# Fitting a Minibinder to the Loops of Blc

The site on Blc, an outer membrane lipoprotein from Burkholderiales, poses a mixed chemical problem. It consists mostly of loops, where aromatic and aliphatic side chains lie near charged ones. Covering nonpolar surface is generally favorable, but stripping water from a polar group is costly unless that group finds a new partner.

Target sequence: MKFFRRLPAKAPVAALLTGLALSTHGLLAQPAPLTPVPSVDLNRYLGTWYQVALYPNRFQAQCASDTAATYTPLPDNRLQVLNRCRQASGEVDQALGVARVTGPATLQVRFAPAWLSWLPFVWGDYWVIQLADDYRYAVVSEPRREYLWVLSRSPQLSAEDDQRIRAQLQAQGFDLERLKSHPQTQPLTP

Starting minibinder, 90 residues: EEPMTDAMFEIFFEMLSEAADDPEKIKKVFRKYSKTNAEEFLERFPNFMDSAAEAVEENGDVTDEMVEGFLDLMKKFYVVAKEVKKENEQ

Co-folded model of the target and the binder:
């Protein structure tokens, strides 16, 4: 509905005659739909994860270092989400939210007040797309690949894990040039 | 500067919601990070209203008080967004 209104207007009429084959070629060249990992054990996922890399986004621009997410259980198969980061001033910023499970490796996260939780657009998708067998790292995105976070139990990844994650991200259709390392110099503990 | 994506807009709405009772805080949110925030909000305003209307129709648990609170919130955001957009065009 709204989506194809954009596509016809953006995939210009002039390209329709010649670019139809090129448009289908371009569509065929797009990456496959993003697939989360088969499952996540939420009990093993609890606790603190350090963000070691991300796709930069305007809403984390204030976060100079030490970004961390802490997950603790809530009733009804939900998680409390505590996001913290260190600003350039040294001051720690924080946000408190709630996650609800939507599938074996997918959640949705709300930071808006609970009285707005009836609105579908206050829930952001949270898809675990890579996960180490021992849960030492997790990579999180959403269906459109607009966000990307590399999370680790340790403030630093080994070189082997960093290379493994990056190779798999490239195979998953992510642009590695957009992926920026995030410093962990004074890690924020629970 | 790149336009705000749908996923970014979800976070942006959450920031506005936290600022909701202070027009100066709302204005600061619209000015933060990008000069296009207010214009982008105004472009998406009908979509937010449509999405809320659908949620009301589909969810029997939404009260009149919840709807009134949301409408008051959106009115505040709309007014401030119009002010910020006008200032940016000068």
């Amino acid at each position: 509905m709204k989506f194809f209104r954009r596509l016809p207007a953006k995939a210009p009429v002039a390209a329709l005659l010649t670019g139809l084959a090129l448009s289908t070629h371009g569509l065929l060249a797009q990456p496959a739909p993003l697939t989360p990992v088969p499952s996540v054990d939420l009990n093993r996922y609890l606790g603190t994860w350090y963000q070691v890399a991300l796709y930069p986004n305007r809403f984390q621009a204030q976060c100079a270092s030490d970004t961390a997410a802490t997950y603790t259980p809530l009733p009804d198969n939900r998680l409390q989400v505590l996001n913290r980061c260190r600003q350039a001033s040294g001051e720690v910023d924080q946000a408190l939210g709630v996650a609800r499970v939507t599938g074996p490796a997918t959640l949705q996260v709300r930071f808006a007040p609970a009285w707005l939780s009836w609105l579908p657009f206050v829930w952001g998708d949270y898809w675990v797309i890579q996960l180490a067998d021992d849960y030492r790292y997790a990579v999180v995105s959403e269906p459109r690949r607009e966000y990307l976070w590399v999370l680790s139990r340790s403030p630093q990844l080994s070189a082997e894990d960093d290379q493994r994650i990056r190779a798999q991200l490239q195979a998953q259709g992510f642009d590695l040039e957009r992926l920026k390392s995030h410093p962990q110099t004074q890690p924020l503990t629970p | 500067e790149e336009p705000m994506t749908d996923a970014m807009f979800e976070i942006f709405f959450e920031m506005l919601s936290e600022a909701a009772d202070d027009p100066e805080k709302i204005k600061k949110v619209f000015r933060k990070y990008s000069k296009t925030n207010a214009e982008e909000f105004l472009e998406r305003f009908p979509n937010f209203m449509d999405s809320a209307a659908e949620a009301v129709e589909e969810n029997g648990d939404v009260t009149d008080e919840m709807v009134e609170g949301f409408l008051d919130l959106m009115k505040k955001f709309y007014v401030v967004a119009k002010e910020v957009k006008k200032e940016n065009e000068q």

All structures and changes in binding described here are computed, not measured. Each variant is made from the baseline, the best design so far, and compared with it. Mutations are always in the binder, and the target's residues are marked as such.

## Around target R58, W118 and F121

Problem: F48 in helix 3 rests on target F121, loop residue V62 meets target W118, and D6 in helix 1 grazes target R144 and E146. What follows from D6H, F48E and V62G?

Solution: Predicted affinity falls sharply, and no reliable complex emerges. A charge beside an aromatic ring and the loss of a nonpolar side chain are both plausible costs, but their effects cannot be separated.

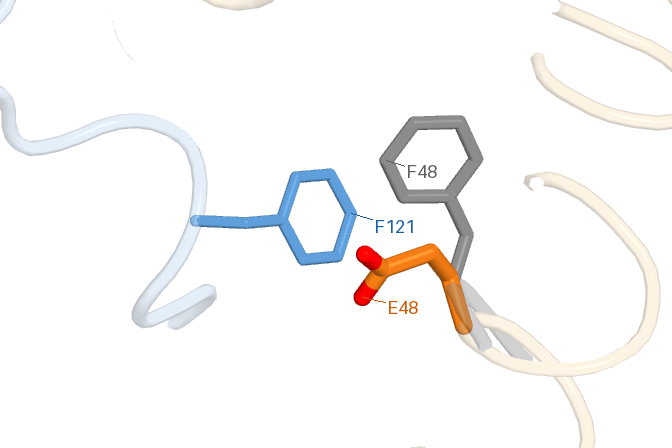
F48E is overlaid on the baseline pose near target F121, with the old side chain gray, the new one orange and the target blue. Dashes in these pictures mark polar contacts in a single prediction; the text follows the consensus of the predictions, so the two can differ.

Problem: N37 in helix 3 hydrogen-bonds to target R58, which loop residues M4 and S34 only brush. How do M4L, S34L and N37D fare?

Solution: The predicted effect is strongly negative, and the binder's placement is uncertain. Aspartate might seem a natural partner for arginine, so the earlier contacts offer no clear explanation.

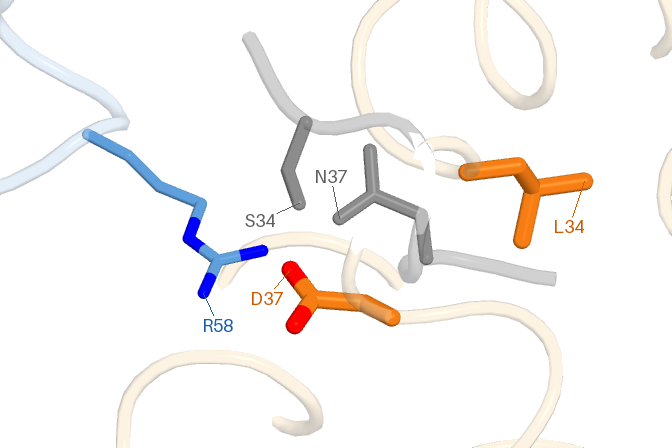
N37D and S34L are laid onto the baseline pose beside target R58.

Problem: A55 in helix 3 and V62 both touch target W118, while E40, also in helix 3, has no steady partner. What do E40Y, A55L and V62A do?

Solution: Predicted binding is much weaker, with no dependable bound structure. Enlarging one neighbor of the tryptophan while shrinking another may spoil the fit around its ring.

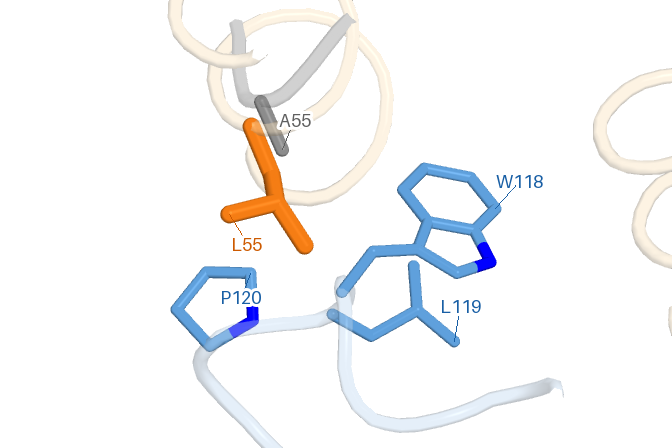
A55L is overlaid on the baseline pose near target W118, L119 and P120.

Problem: F12 in helix 1 lies against target F59, and A55 against target W118. Which way do F12Q and A55V move the prediction?

Solution: Predicted affinity falls. Both contacts survive, and V55 also reaches target P120. Polar glutamine may be a poorer partner for an aromatic ring, and valine favors a helix less than alanine does.

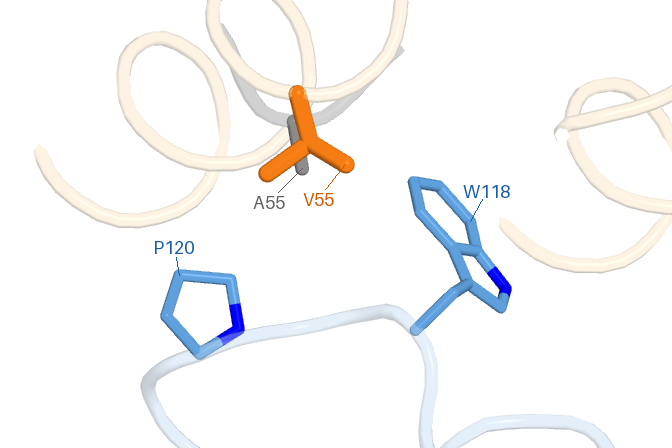
A55V appears with target W118 and P120.

Problem: E14 in helix 1 contacts target F111 and A112, hydrogen-bonding to the former's backbone. F70 in helix 4 touches target W118, L119 and F121. What happens with E14D and F70S?

Solution: The predicted effect is large and negative, leaving no trustworthy pose. Serine probably cannot cover the same nonpolar patch, and the shorter aspartate may miss the backbone.

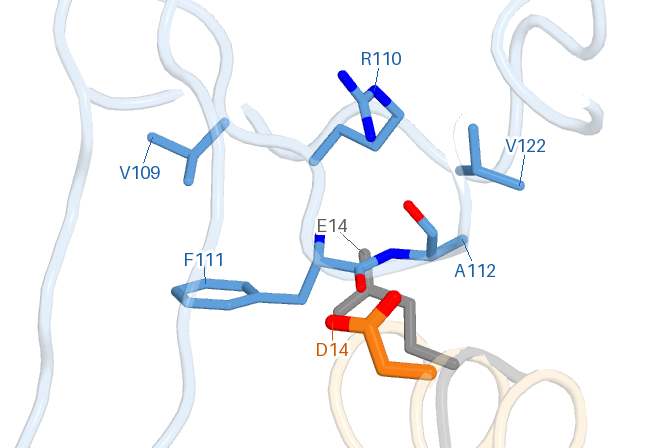
E14D is laid onto the baseline pose near target F111, A112 and V122.

Problem: E1, at the tip of the chain, has no steady target contact, and F48 meets target F121. What comes of E1D and F48M?

Solution: Predicted affinity rises, and both mutations enter the baseline. M48 keeps the contact with target F121, S51 loses its own, and E10 gains one with target V122. Flexible methionine may settle better against the ring, although a contribution from the still unengaged D1 cannot be excluded.

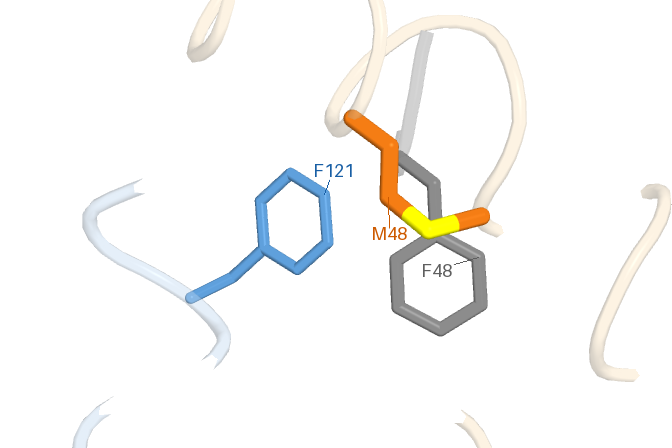
F48M is shown beside target F121.

Problem: A55 now touches target W118 and P120, V62 meets the same tryptophan, and G69 in helix 4 skims target W115. How do A55M, V62W and G69P compare?

Solution: Predicted binding is far weaker, and the binder cannot be placed reliably. The larger side chains may crowd the tryptophan, or proline may disrupt helix 4.

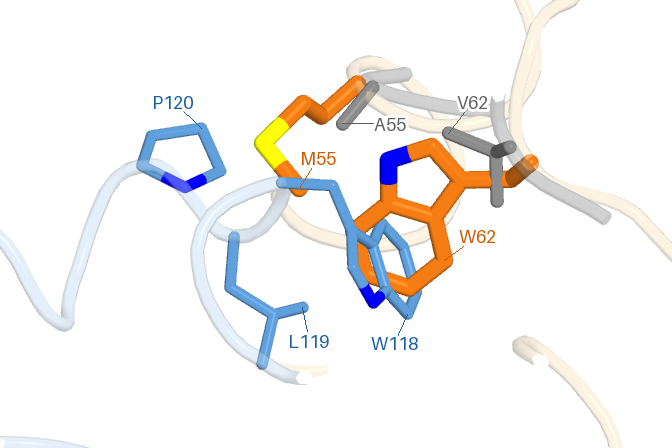
A55M and V62W are overlaid on the baseline pose near target W118, L119 and P120.

Problem: I11 in helix 1 leans on target F59, and F70 spans target W118, L119 and F121. What is the effect of I11Q and F70I?

Solution: Predicted affinity falls steeply, with no convincing bound arrangement. Glutamine brings polarity to a nonpolar contact, and isoleucine lacks phenylalanine's broad face. Either could be responsible.

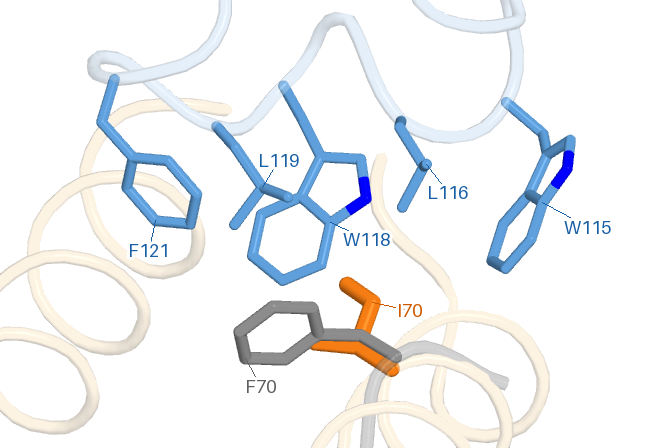
F70I is laid onto the baseline pose among target L116, W118, L119 and F121.

## Helices 1 and 3 and their neighbors

Problem: A7, early in helix 1, sits against target Y147. What does A7M do alone?

Solution: Predicted binding is about the same, so the baseline stands. M7 still meets target Y147, but hydrogen bonds from T5 to target E146 and from M8 to target Y147 disappear, and D6 approaches the like charge of target E146. These costs may offset any benefit of the longer side chain.

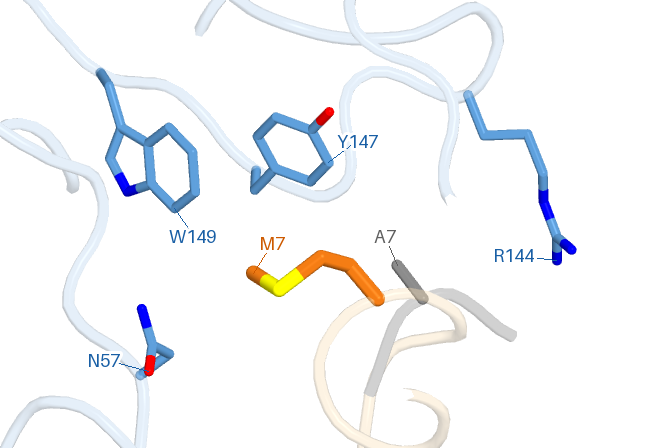
A7M appears with target N57, R144, Y147 and W149.

Problem: A52, within helix 3, contacts target W118. How does A52P fare?

Solution: The predicted effect is strongly negative, and no credible pose remains. Proline cannot donate a backbone hydrogen bond, so it probably distorts the stretch of helix facing the tryptophan.

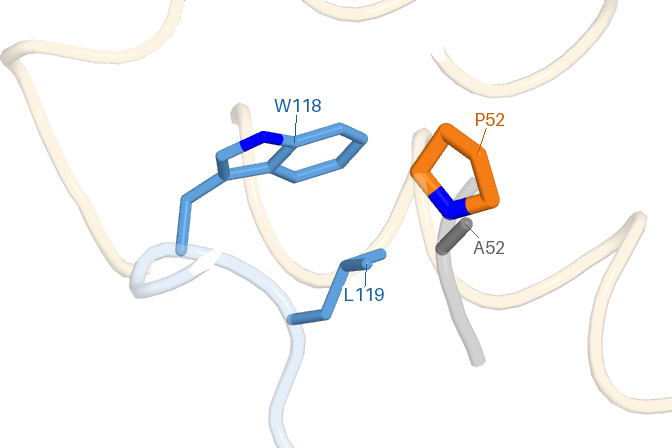
A52P is overlaid on the baseline pose beside target W118 and L119.

Problem: S17 in helix 1 makes only glancing contact with target L116. What follows from S17V?

Solution: Predicted binding is stronger, and S17V is carried forward. V17 nestles against target P113 and L116, which likely suit a nonpolar side chain better than a hydroxyl. Elsewhere, backbone hydrogen bonds link D6 and A7 to target E146, while T5 and M8 lose their hydrogen bonds to the target.

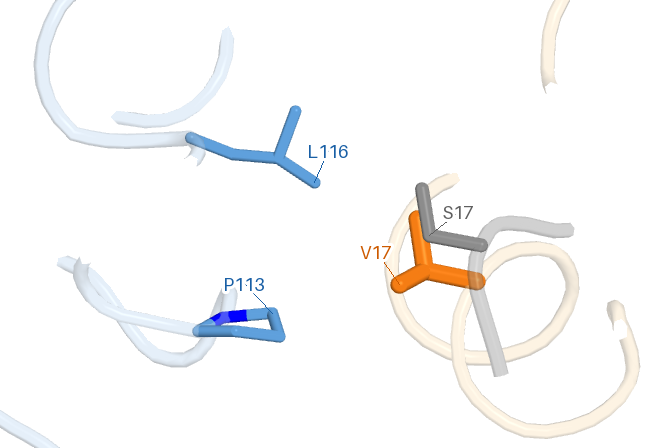
S17V is shown with target P113 and L116.

Problem: F13 in helix 1 covers target F121 and V122, M48 shares target F121, and M66 in helix 4 touches target W118. What do F13G, M48L and M66Y do?

Solution: Predicted affinity falls a long way, and the binder shifts on the target. G13 has no steady contact, though L48 retains target F121 and Y66 meets target W115 and W118. Replacing a well-packed ring with helix-weakening glycine is a likely cause, but it is not tested alone.

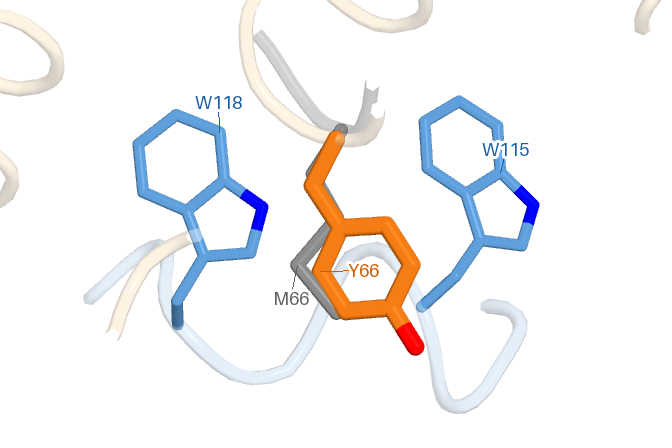
M66Y appears beside target W115 and W118.

Problem: In helix 1, A7 touches target Y147 and has a backbone hydrogen bond with target E146. E10 grazes target F121, W123 and G124, and E14 rests on target F111. What comes of A7M, E10A and E14A?

Solution: The predicted effect is positive, and all three join the baseline. M7 loses the hydrogen bond but spans target V109, G124 and Y147. A10 meets target V122, A14 meets target F111 and A112, and I11 switches from target F59 to F111. Since A7M alone is neutral on an earlier baseline, trimming the glutamates may be what lets this helix seat against nonpolar surface.

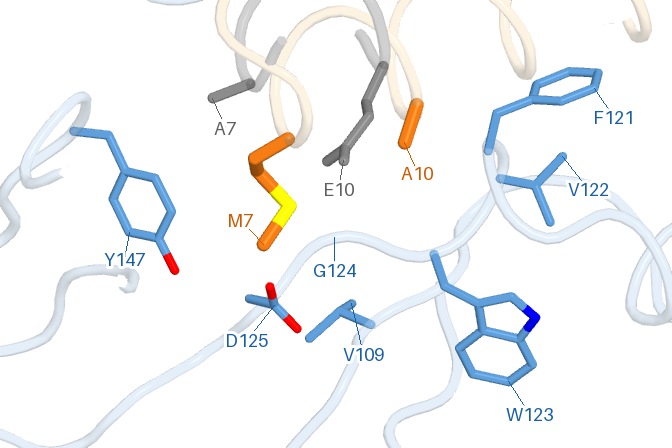
A7M and E10A are shown near target V109, V122, G124 and Y147.

## The target's aromatic side chains and prolines

Problem: Loop residue Y33 contacts target R58, F59 and Q62, M48 meets target F121, and M66 meets target W118. How do Y33L, M48F and M66W compare?

Solution: Predicted binding is weaker. W66 adds contacts with target W115 and L119, including a hydrogen bond to the former's backbone, yet A52 and F70 lose target W118. L33 gives up target Q62, while F48 retains target F121. The bulky W66 may gain its contacts at its neighbors' expense, though the other mutations could also contribute.

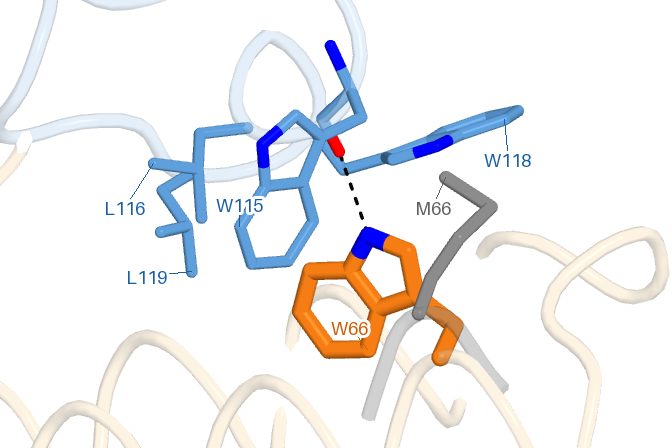
M66W appears among target W115, L116, W118 and L119.

Problem: M48 lies against target F121. What does M48I change?

Solution: Predicted affinity is essentially unchanged, and methionine stays. I48 holds the same contact amid some rearrangement elsewhere, suggesting that either aliphatic side chain can cover the ring.

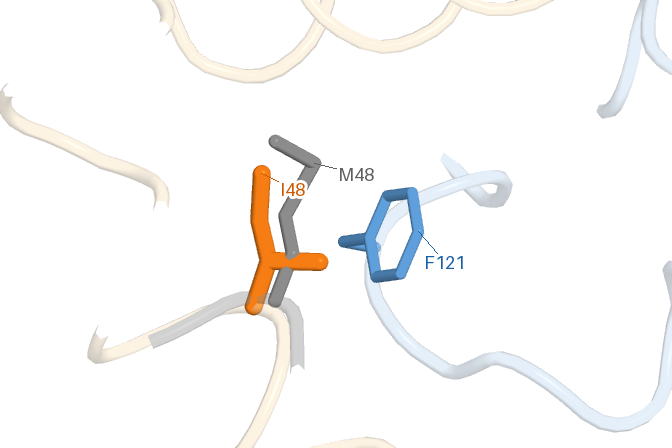
M48I is shown next to target F121.

Problem: A14 rests on target F111 and A112. What is the effect of A14S?

Solution: The predicted effect is roughly neutral, so alanine remains. Serine keeps both contacts and is apparently small enough to fit despite its hydroxyl.

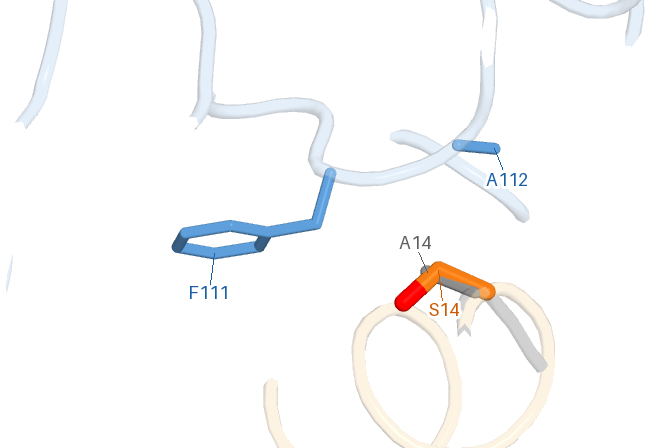
A14S appears with target F111 and A112.

Problem: M15 in helix 1 touches target F59, V17 touches target P113 and L116, and V56 in helix 3 touches target W118. What happens with M15I, V17W and V56A?

Solution: Predicted binding hardly changes, and the baseline is kept. I15 and W17 retain the same partners, while A56 nearly loses the tryptophan. These positions may tolerate different nonpolar shapes, or gains and losses may cancel.

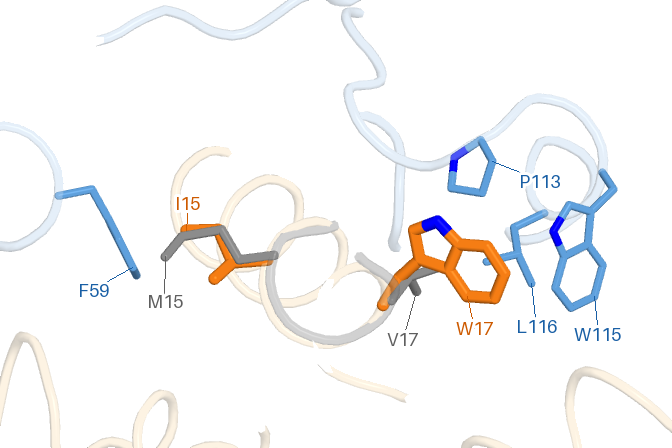
V17W and M15I are shown with target F59, P113, W115 and L116.

Problem: S51 in helix 3 meets target P120, while V62 and M66 contact target W118. How do S51V, V62L and M66L fare?

Solution: Predicted affinity holds about level, and none is adopted. V51 and L62 keep their partners, and L66 moves to target W115. The modest changes in size probably preserve similar coverage.

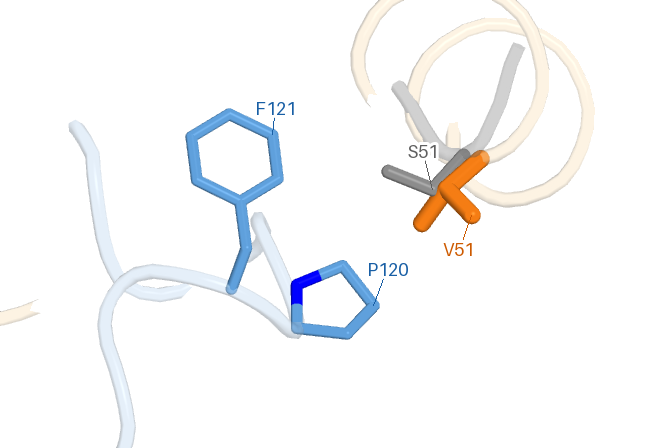
S51V appears beside target P120 and F121.

## The whole interface

The best design carries E1D, A7M, E10A, E14A, S17V and F48M, and its predicted binding is much stronger than that of the start.

Final sequence: DEPMTDMMFAIFFAMLVEAADDPEKIKKVFRKYSKTNAEEFLERFPNMMDSAAEAVEENGDVTDEMVEGFLDLMKKFYVVAKEVKKENEQ

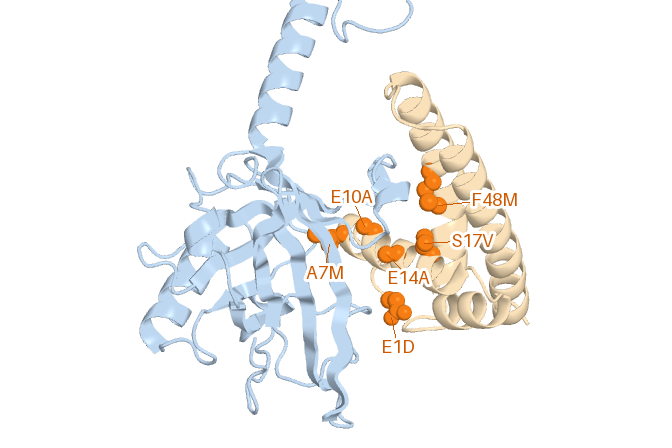
The final complex shows the target in pale blue and the binder in pale orange, with side chains that differ from the start as orange spheres.

The predictions favor a largely nonpolar face on binder helix 1. Methionine at 7 reaches target V109 and Y147, small residues at 10 and 14 lie against target V122 and F111, and a hydrophobic residue at 17 covers target P113 and L116. Position 17 is the only one where a gain is isolated. Alongside them, I11 meets target F111, F12 and M15 meet target F59, and F13 covers target F121 and V122.

Around target W118, the favored arrangement is alanine at binder positions 52 and 55, medium-sized nonpolar residues at 62 and 66, and phenylalanine at 70. Methionine or isoleucine at 48 suits target F121. Polar residues serve the target's arginines in the final model: T36 and N37 hydrogen-bond to target R58, E40 forms a salt bridge with it, and D6 pairs with target R144.

The predictions disfavor proline within a contacting helix, most clearly at 52. On the less direct evidence of combined mutations, they also disfavor extra bulk at 55, very small or very large residues at 62, aromatic residues at 66, glycine at 13, and polar replacements at 11, 12, 48 and 70.